Changing a minibinder against the Symbiodinium ML1 protein

The target was the ML1 protein from Symbiodinium, possibly a single domain of it.

Target sequence: MQEPKSKGARKRNASAAGFKKEFKPYHATSVPKDTDLAANATADEPPTTAMLRNIPSKFTQQSLLEEIDAEGFSGLYDFFYLPMDVRNKTNVGYAFVNFLEPDDMARFSRHFEGYRFKNNNSQKIATVSPAHVQGLKRNIQQLSKKAVLHFNKGQYKPVVFRNGERVDFEVMAKELD

Starting binder sequence: SDELFVEVNEGVRDEVLKVIESEKIKKSKKVLMYAVLRSEEDEEFFEKVIKKMEEKGFKLSAKRYGDVVQALFKR

The two are predicted to dock like this:
């Protein structure tokens, strides 16, 4: 079928397995414009927030951060969020990282695009794109709008830093209120 | 704010359905969902979500990254 970049998210075309259960014509993909999703971001600014994808399911927040830090990014980010499926106790396959400097986000993207995770049996290869929600403040604000009330418990809360020190997410979110 | 963010995955399907019928959705004009679609059951569930949101007047656009769909519902 087509190659979906194509392959699934668009309409026309097919997602990974689109043959059986495609988004039908009323579900045919039209891609949100970056400006619609980035209504929380200003146009033309270089991105600082990355979406890391295709993360092996065994990674926890701690183990993924340990690997990111070991790859040379320790101290360069102030926001990290790895959504967890709390019922299955596995990550959902993507994470968001906000860097203090755009150049570090760009380096992160080049480093992790095509990256094979270490200390893991998975054959998954990571991909990176700019996140649609950009910046520390907007990412915290988006998560405060999260409609499913149960944040990932304790160990699954977003990791946030202020001046190099880890701060509780809810404290930071209240300050932005 | 009239914006909401919803994570959709196997572990929270019931909660997602409750949110769709909630007062928060009634007040919302923009809902962003990140949906993990790894099985036929995930796809069928998300189709149900889409139908319910469209019945409430939302228009869908979506961007797929492998198994992850970023879906924007606006009205």
């Amino acid at each position: 079928m087509q190659e979906p970049k194509s392959k699934g998210a668009r309409k026309r075309n097919a997602s990974a397995a689109g043959f059986k259960k495609e988004f039908k014509p009323y579900h045919a993909t039209s891609v949100p414009k970056d400006t619609d999703l980035a209504a929380n971001a200003t146009a033309d600014e270089p991105p600082t927030t990355a979406m890391l994808r295709n993360i092996p399911s065994k990674f926890t927040q701690q183990s993924l951060l340990e690997e990111i830090d070991a790859e040379g990014f320790s101290g360069l980010y102030d926001f990290f969020y790895l959504p967890m499926d709390v019922r299955n106790k596995t990550n959902v396959g993507y994470a968001f990282v906000n860097f203090l400097e755009p150049d570090d986000m760009a380096r992160f993207s080049r480093h992790f695009e095509g990256y094979r995770f270490k200390n893991n049996n998975s054959q998954k290869i990571a991909t990176v794109s700019p996140a649609h929600v950009q910046g520390l403040k907007r990412n915290i604000q988006q998560l405060s709008k999260k409609a499913v009330l149960h944040f990932n418990k304790g160990q699954y809360k977003p990791v946030v830093f202020r001046n190099g020190e880890r701060v509780d997410f809810e404290v930071m979110a209240k300050e932005l209120d | 704010s009239d914006e909401l963010f919803v994570e959709v995955n196997e572990g929270v399907r019931d909660e997602v359905l409750k949110v769709i019928e909630s007062e928060k959705i009634k007040k919302s004009k923009k809902v962003l969902m990140y949906a993990v679609l790894r099985s036929e059951e995930d796809e069928e569930f998300f189709e149900k979500v889409i139908k319910k949101m469209e019945e409430k007047g939302f228009k869908l656009s979506a961007k797929r990254y492998g198994d992850v769909v970023q879906a924007l519902f606006k009205r």

Every structure and binding outcome here is a computed prediction, with no measured affinity behind it.

1. Phe5Tyr ranked higher than the starting design and became the current lead. In the binder's first strand, Phe5 had rested against target Gln142 and Leu143. Tyrosine kept those contacts, reached target Lys146 and formed backbone hydrogen bonds with target Lys145 and Ala147 as the binder repositioned. Those bonds do not involve the added hydroxyl, so the benefit may have come from better seating of the strand.

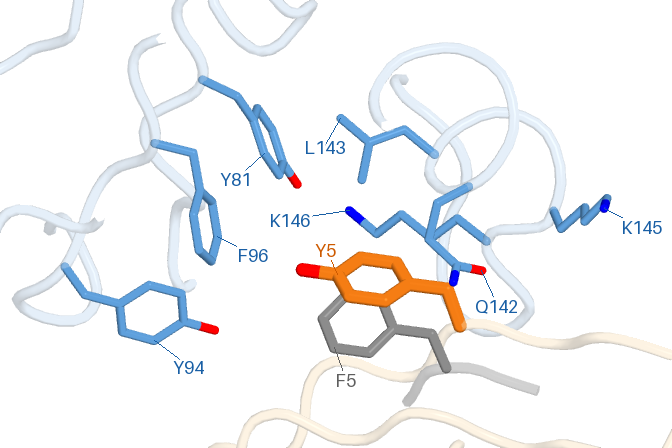
Phe5Tyr with target Gln142, Leu143, Lys145 and Lys146, showing the old side chain in gray, the new one in orange and target residues in blue. Throughout, dashed lines are the polar contacts of just the one model drawn; the discussion ignores those that don't recur across predictions.

2. With Gly11Ser + Ala62Leu, predicted binding was much stronger, and both changes were carried forward. Gly11, in a binder loop, had only grazed target Asp85 and Arg87. Serine, with its small polar side chain, hydrogen-bonded to the aspartate and lay against the arginine. In the third strand, Leu62 met target Pro32 only lightly, much as alanine had. The binder moved, losing contacts from its Asn9 to target Asp85 and its Leu72 to target Leu37. This mutant alone could not apportion the credit.

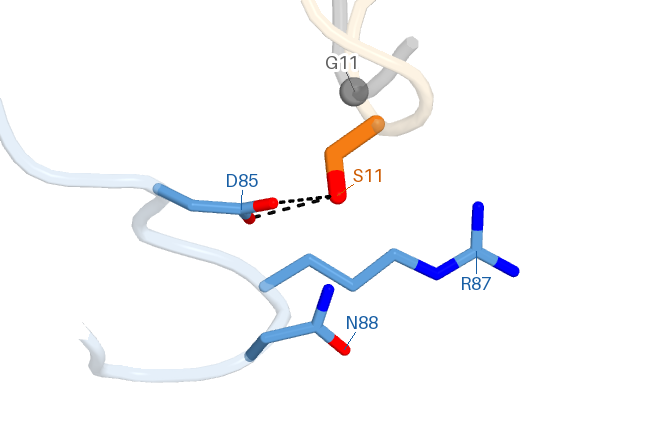
Gly11Ser with target Asp85, Arg87 and Asn88.

3. Leu4Glu was predicted to bind worse than the current lead. The first-strand leucine had sat loosely by target Lys145 and Ala147, whereas glutamate brushed target Val148. The binder shifted and gained contacts with target Leu149 and His150, but its Tyr5 lost the backbone hydrogen bonds and the contact with target Lys146. A charge beside this largely nonpolar patch probably unsettled the strand pairing.

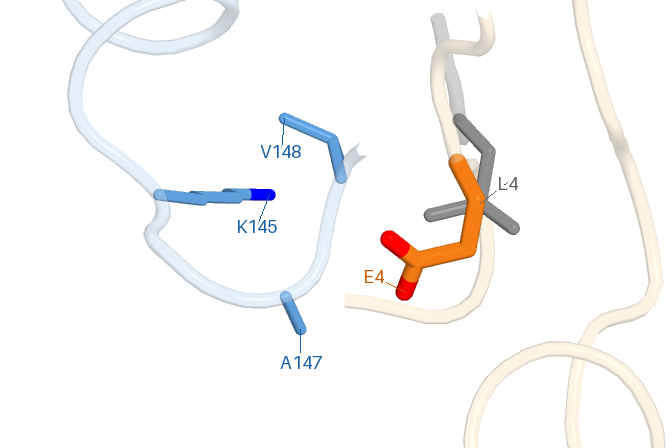
Leu4Glu with target Lys145, Ala147 and Val148.

4. Leu62Ala, which restored the original residue, ranked far lower. A faint contact with target Pro32 gave way to an equally faint one with target Leu37, and the binder moved. Because Ser11 remained, this showed that Leu62 mattered in its own right. The sparse contacts did not explain so large an effect, though leucine may have supported the third strand or its placement.

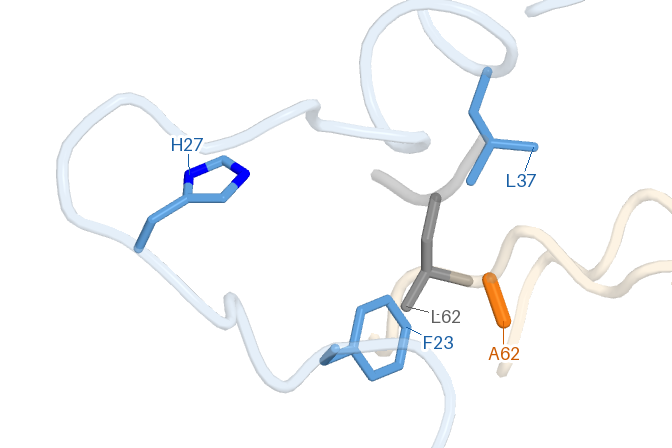
Leu62Ala with target Phe23, His27 and Leu37.

5. Predicted binding was improved by Gln70Ala, which joined the current lead. Glutamine in the fourth strand had leaned on target His132, while alanine merely skimmed target Leu37. The binder resettled, and its Val68 gained a contact with target Met51. Removing a longer polar side chain may have let these nonpolar surfaces come together.

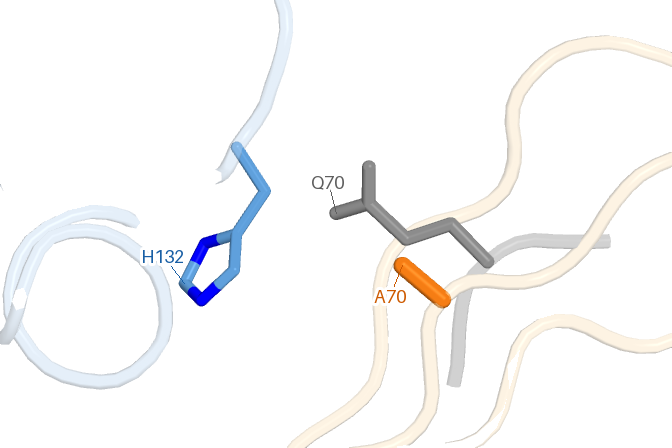
Gln70Ala with target His132.

6. Lys74Glu left predicted binding essentially unchanged and was not kept. This fourth-strand lysine had formed a salt bridge with target Asp36 in the starting design, but had no lasting partner in the current lead, which may explain why reversing its charge was tolerated. Glutamate only approached target Leu37. The contact between binder Val68 and target Met51 disappeared without evident cost.

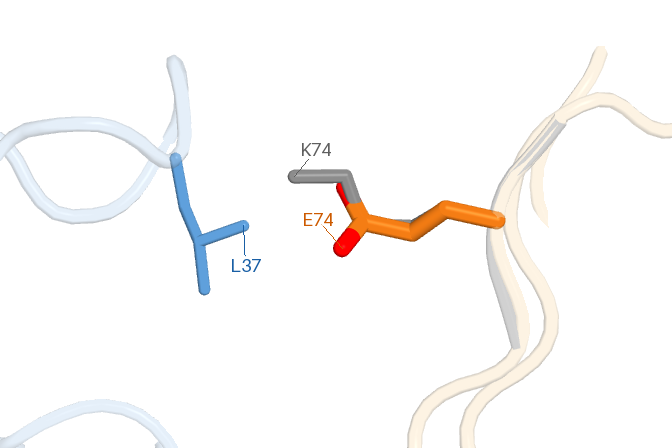
Lys74Glu with target Leu37, the old binder superimposed on the new pose.

7. Glu43Gln was predicted to destabilize the complex. The glutamate, in the binder's third helix, had made no consistent contact with the target. Glutamine lay against target Phe23, with the binder in an altered position. Removing the charge may have favored a less suitable placement, but the contacts gave no clear cause.

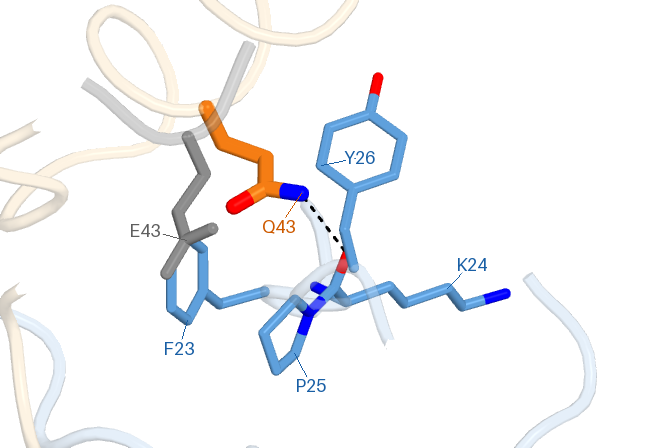
Glu43Gln with target Phe23, Lys24, Pro25 and Tyr26.

8. Glu3Gln + Leu62Tyr ranked lower than the current lead. In the first strand, Glu3 had rested on target Lys145, whereas glutamine had only glancing contacts there and with target Asn40 and Gln142. Leu62, which in this lead nestled against target Tyr26 and Pro32, gave way to a tyrosine lying on target Thr29. The binder moved, bringing its Leu37, Phe46 and Glu47 onto target Phe23 and parting its Val68 from target Met51. Either change could have been responsible.

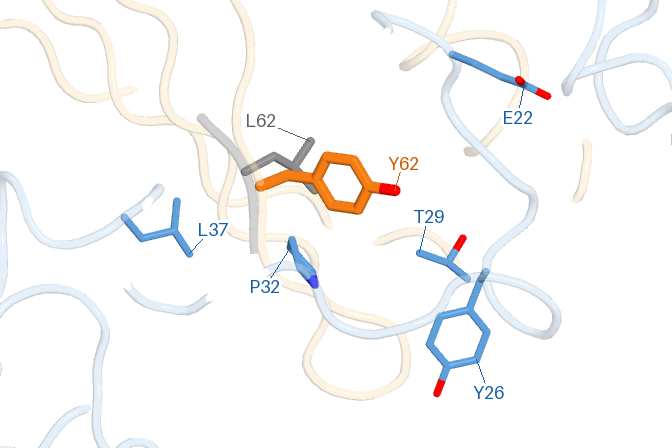
Leu62Tyr with target Glu22, Tyr26, Thr29, Pro32 and Leu37.

9. Glu44Tyr ranked about level, so the current lead stood. Glutamate in the third helix had lacked a regular partner, and tyrosine settled against target Lys24. Binder Ser61 and Leu62 also picked up contacts with target Leu37 and Asp34, respectively. An aromatic ring can lie comfortably along a lysine chain, but this peripheral contact apparently added little.

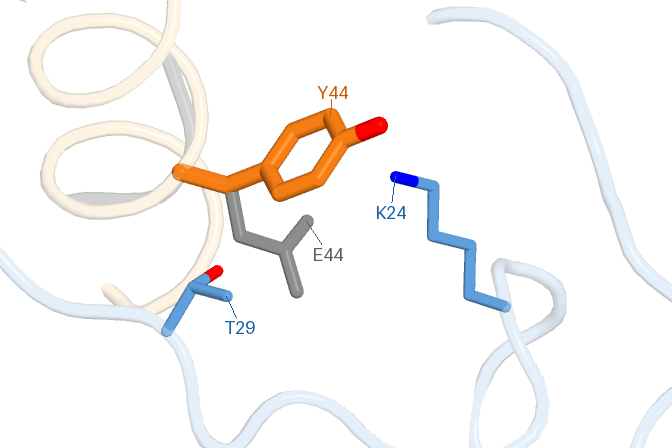
Glu44Tyr with target Lys24 and Thr29, the old binder overlaid on the new pose.

10. For Arg64Asp, predicted binding was reduced. The third-strand arginine had no persistent target contact. Aspartate formed a salt bridge with target Arg12 and a hydrogen bond to the backbone of target Phe23. In the rearranged complex, binder Glu40 paired with target Arg10 and binder Leu37 met target Phe23. However, binder Leu32 left target His132 and Gln142, and binder Val36 left target Tyr94. The new charge pairs seemed a poor exchange for that central packing.

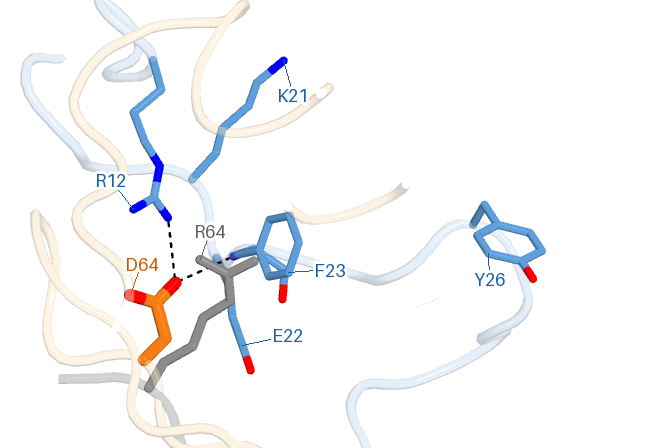
Arg64Asp with target Arg12, Lys21, Glu22, Phe23 and Tyr26.

11. Leu4Val made no appreciable difference to predicted binding, and leucine stayed. Leucine had by now settled on target Ala147, while valine lay more loosely near that residue and target Lys145. Binder Ser61 gained a contact with target Leu37. Valine is nonpolar and well suited to strands, which may be why it was tolerated where glutamate had not been.

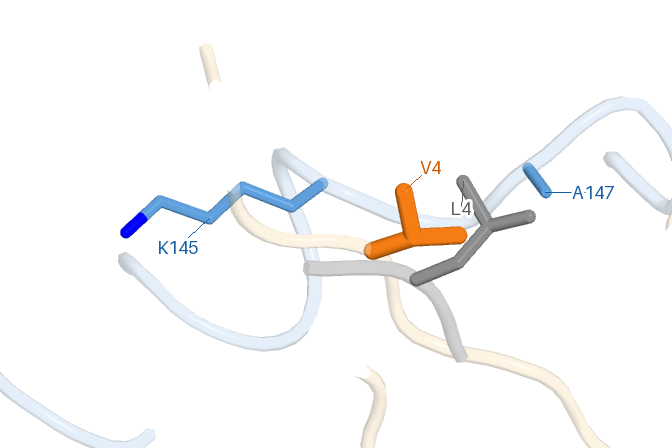
Leu4Val with target Lys145 and Ala147.

12. Predicted binding was much weaker with Arg64Phe. Unlike the unpartnered arginine, phenylalanine lay against target Tyr26, and binder Val6 gained a contact with target Val148. These additions did not account for the drop. Since both aspartate and phenylalanine fared worse, Arg64 may have had an indirect role, perhaps through its charge or by supporting the binder's fold.

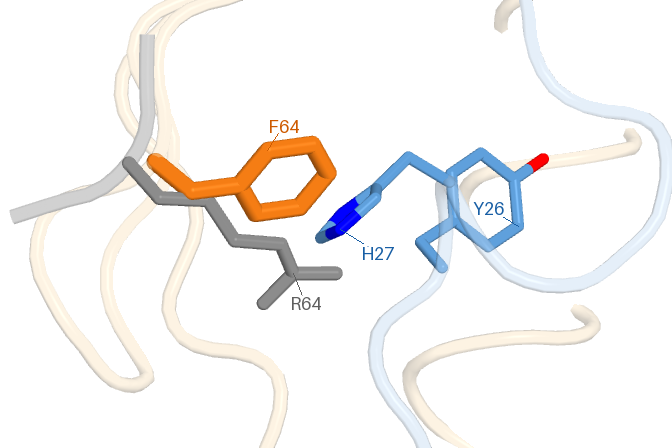
Arg64Phe with target Tyr26 and His27.

13. Leu62Tyr, this time alone, was predicted to bind far worse. Leucine's contacts with target Tyr26 and Pro32 were replaced by tyrosine's with target Phe23 and Pro25. The binder shifted, its Leu37, Phe46 and Ile50 gathered on target Phe23, and its Val68 lost target Met51. Tyrosine was therefore enough to lower the ranking without Glu3Gln. Together with the alanine result, this suggested a need for a medium-sized aliphatic side chain.

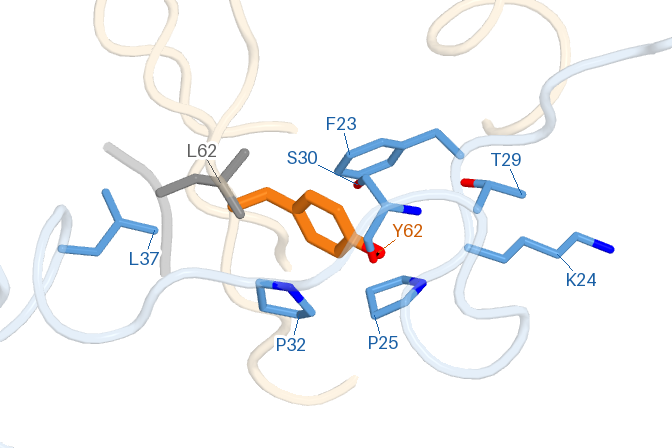
Leu62Tyr with target Phe23, Pro25, Thr29, Pro32 and Leu37.

14. Ser61Arg ranked much the same as the current lead and was set aside. The third-strand serine had made only slight contact with target Pro32, Asp36 and Leu37. Arginine formed a salt bridge with Asp36 and lay along Leu37, while binder Glu43 reached target Tyr26 and binder Arg64 reached target Lys33. Surface salt bridges often gain little because water competes for both charges, which may have applied here.

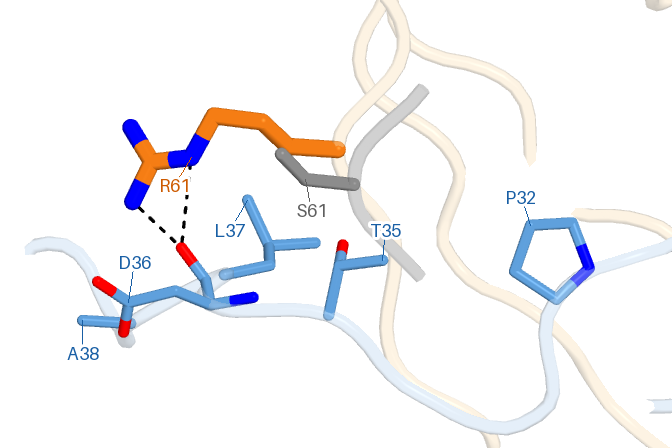
Ser61Arg with target Pro32, Thr35, Asp36, Leu37 and Ala38.

15. With Glu47Gln, predicted binding was unchanged, and the change was not retained. The third-helix glutamate had no regular target contact, and glutamine only brushed target Thr29, Ser30 and Val31. Binder Ser61 met target Leu37, and binder Arg64 hydrogen-bonded to the backbone of target Pro32. The charge at this position seemed dispensable.

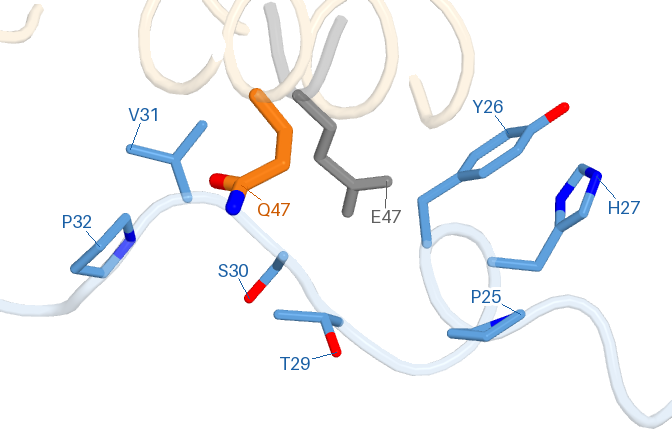
Glu47Gln with target Tyr26, Thr29, Ser30, Val31 and Pro32.

The best design overall was mutant 5, carrying Phe5Tyr + Gly11Ser + Ala62Leu + Gln70Ala. It ranked far higher than the starting design, and its interface was predicted with confidence.

Final binder sequence: SDELYVEVNESVRDEVLKVIESEKIKKSKKVLMYAVLRSEEDEEFFEKVIKKMEEKGFKLSLKRYGDVVAALFKR

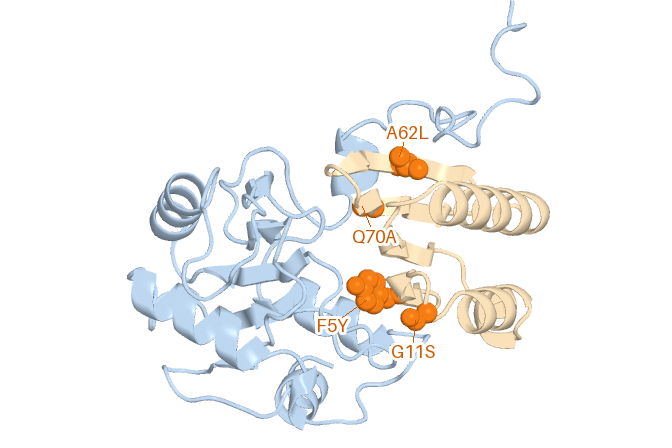
The whole final complex, with the target in pale blue, the binder in pale orange and side chains that differ from the start as orange spheres.

The predictions favored a binder whose first strand paired with target Lys145 and Ala147, with tyrosine at position 5 against target Gln142, Leu143 and Lys146, and leucine or valine at position 4. They also favored leucine at 62 beside target Tyr26 and Pro32, a small alanine at 70, and keeping Arg64 and Glu43. Ser11 offered hydrogen bonds to the target loop spanning Asp85 to Asn88, although its contribution was never isolated.

The rest of the modelled interface was not varied. Binder Leu32, Tyr34, Val36, Tyr65 and Val68 supplied nonpolar and aromatic cover for a target surface including Met51, Tyr94, Phe96 and His132, while binder Val12 and Val19 met target Val148. Binder Glu7, Glu15 and Lys63 formed salt bridges with target Lys146, Arg87 and Asp34, respectively.

The predictions argued against glutamate at binder position 4, alanine or tyrosine at 62, aspartate or phenylalanine at 64, and glutamine at 43. Shifts that brought the binder onto target Phe23 repeatedly accompanied lower rankings, and the changes tried at 44, 47, 61 and 74 brought no gain. Overall, they favored preserving the strand pairing and central packing over adding contacts at the edges.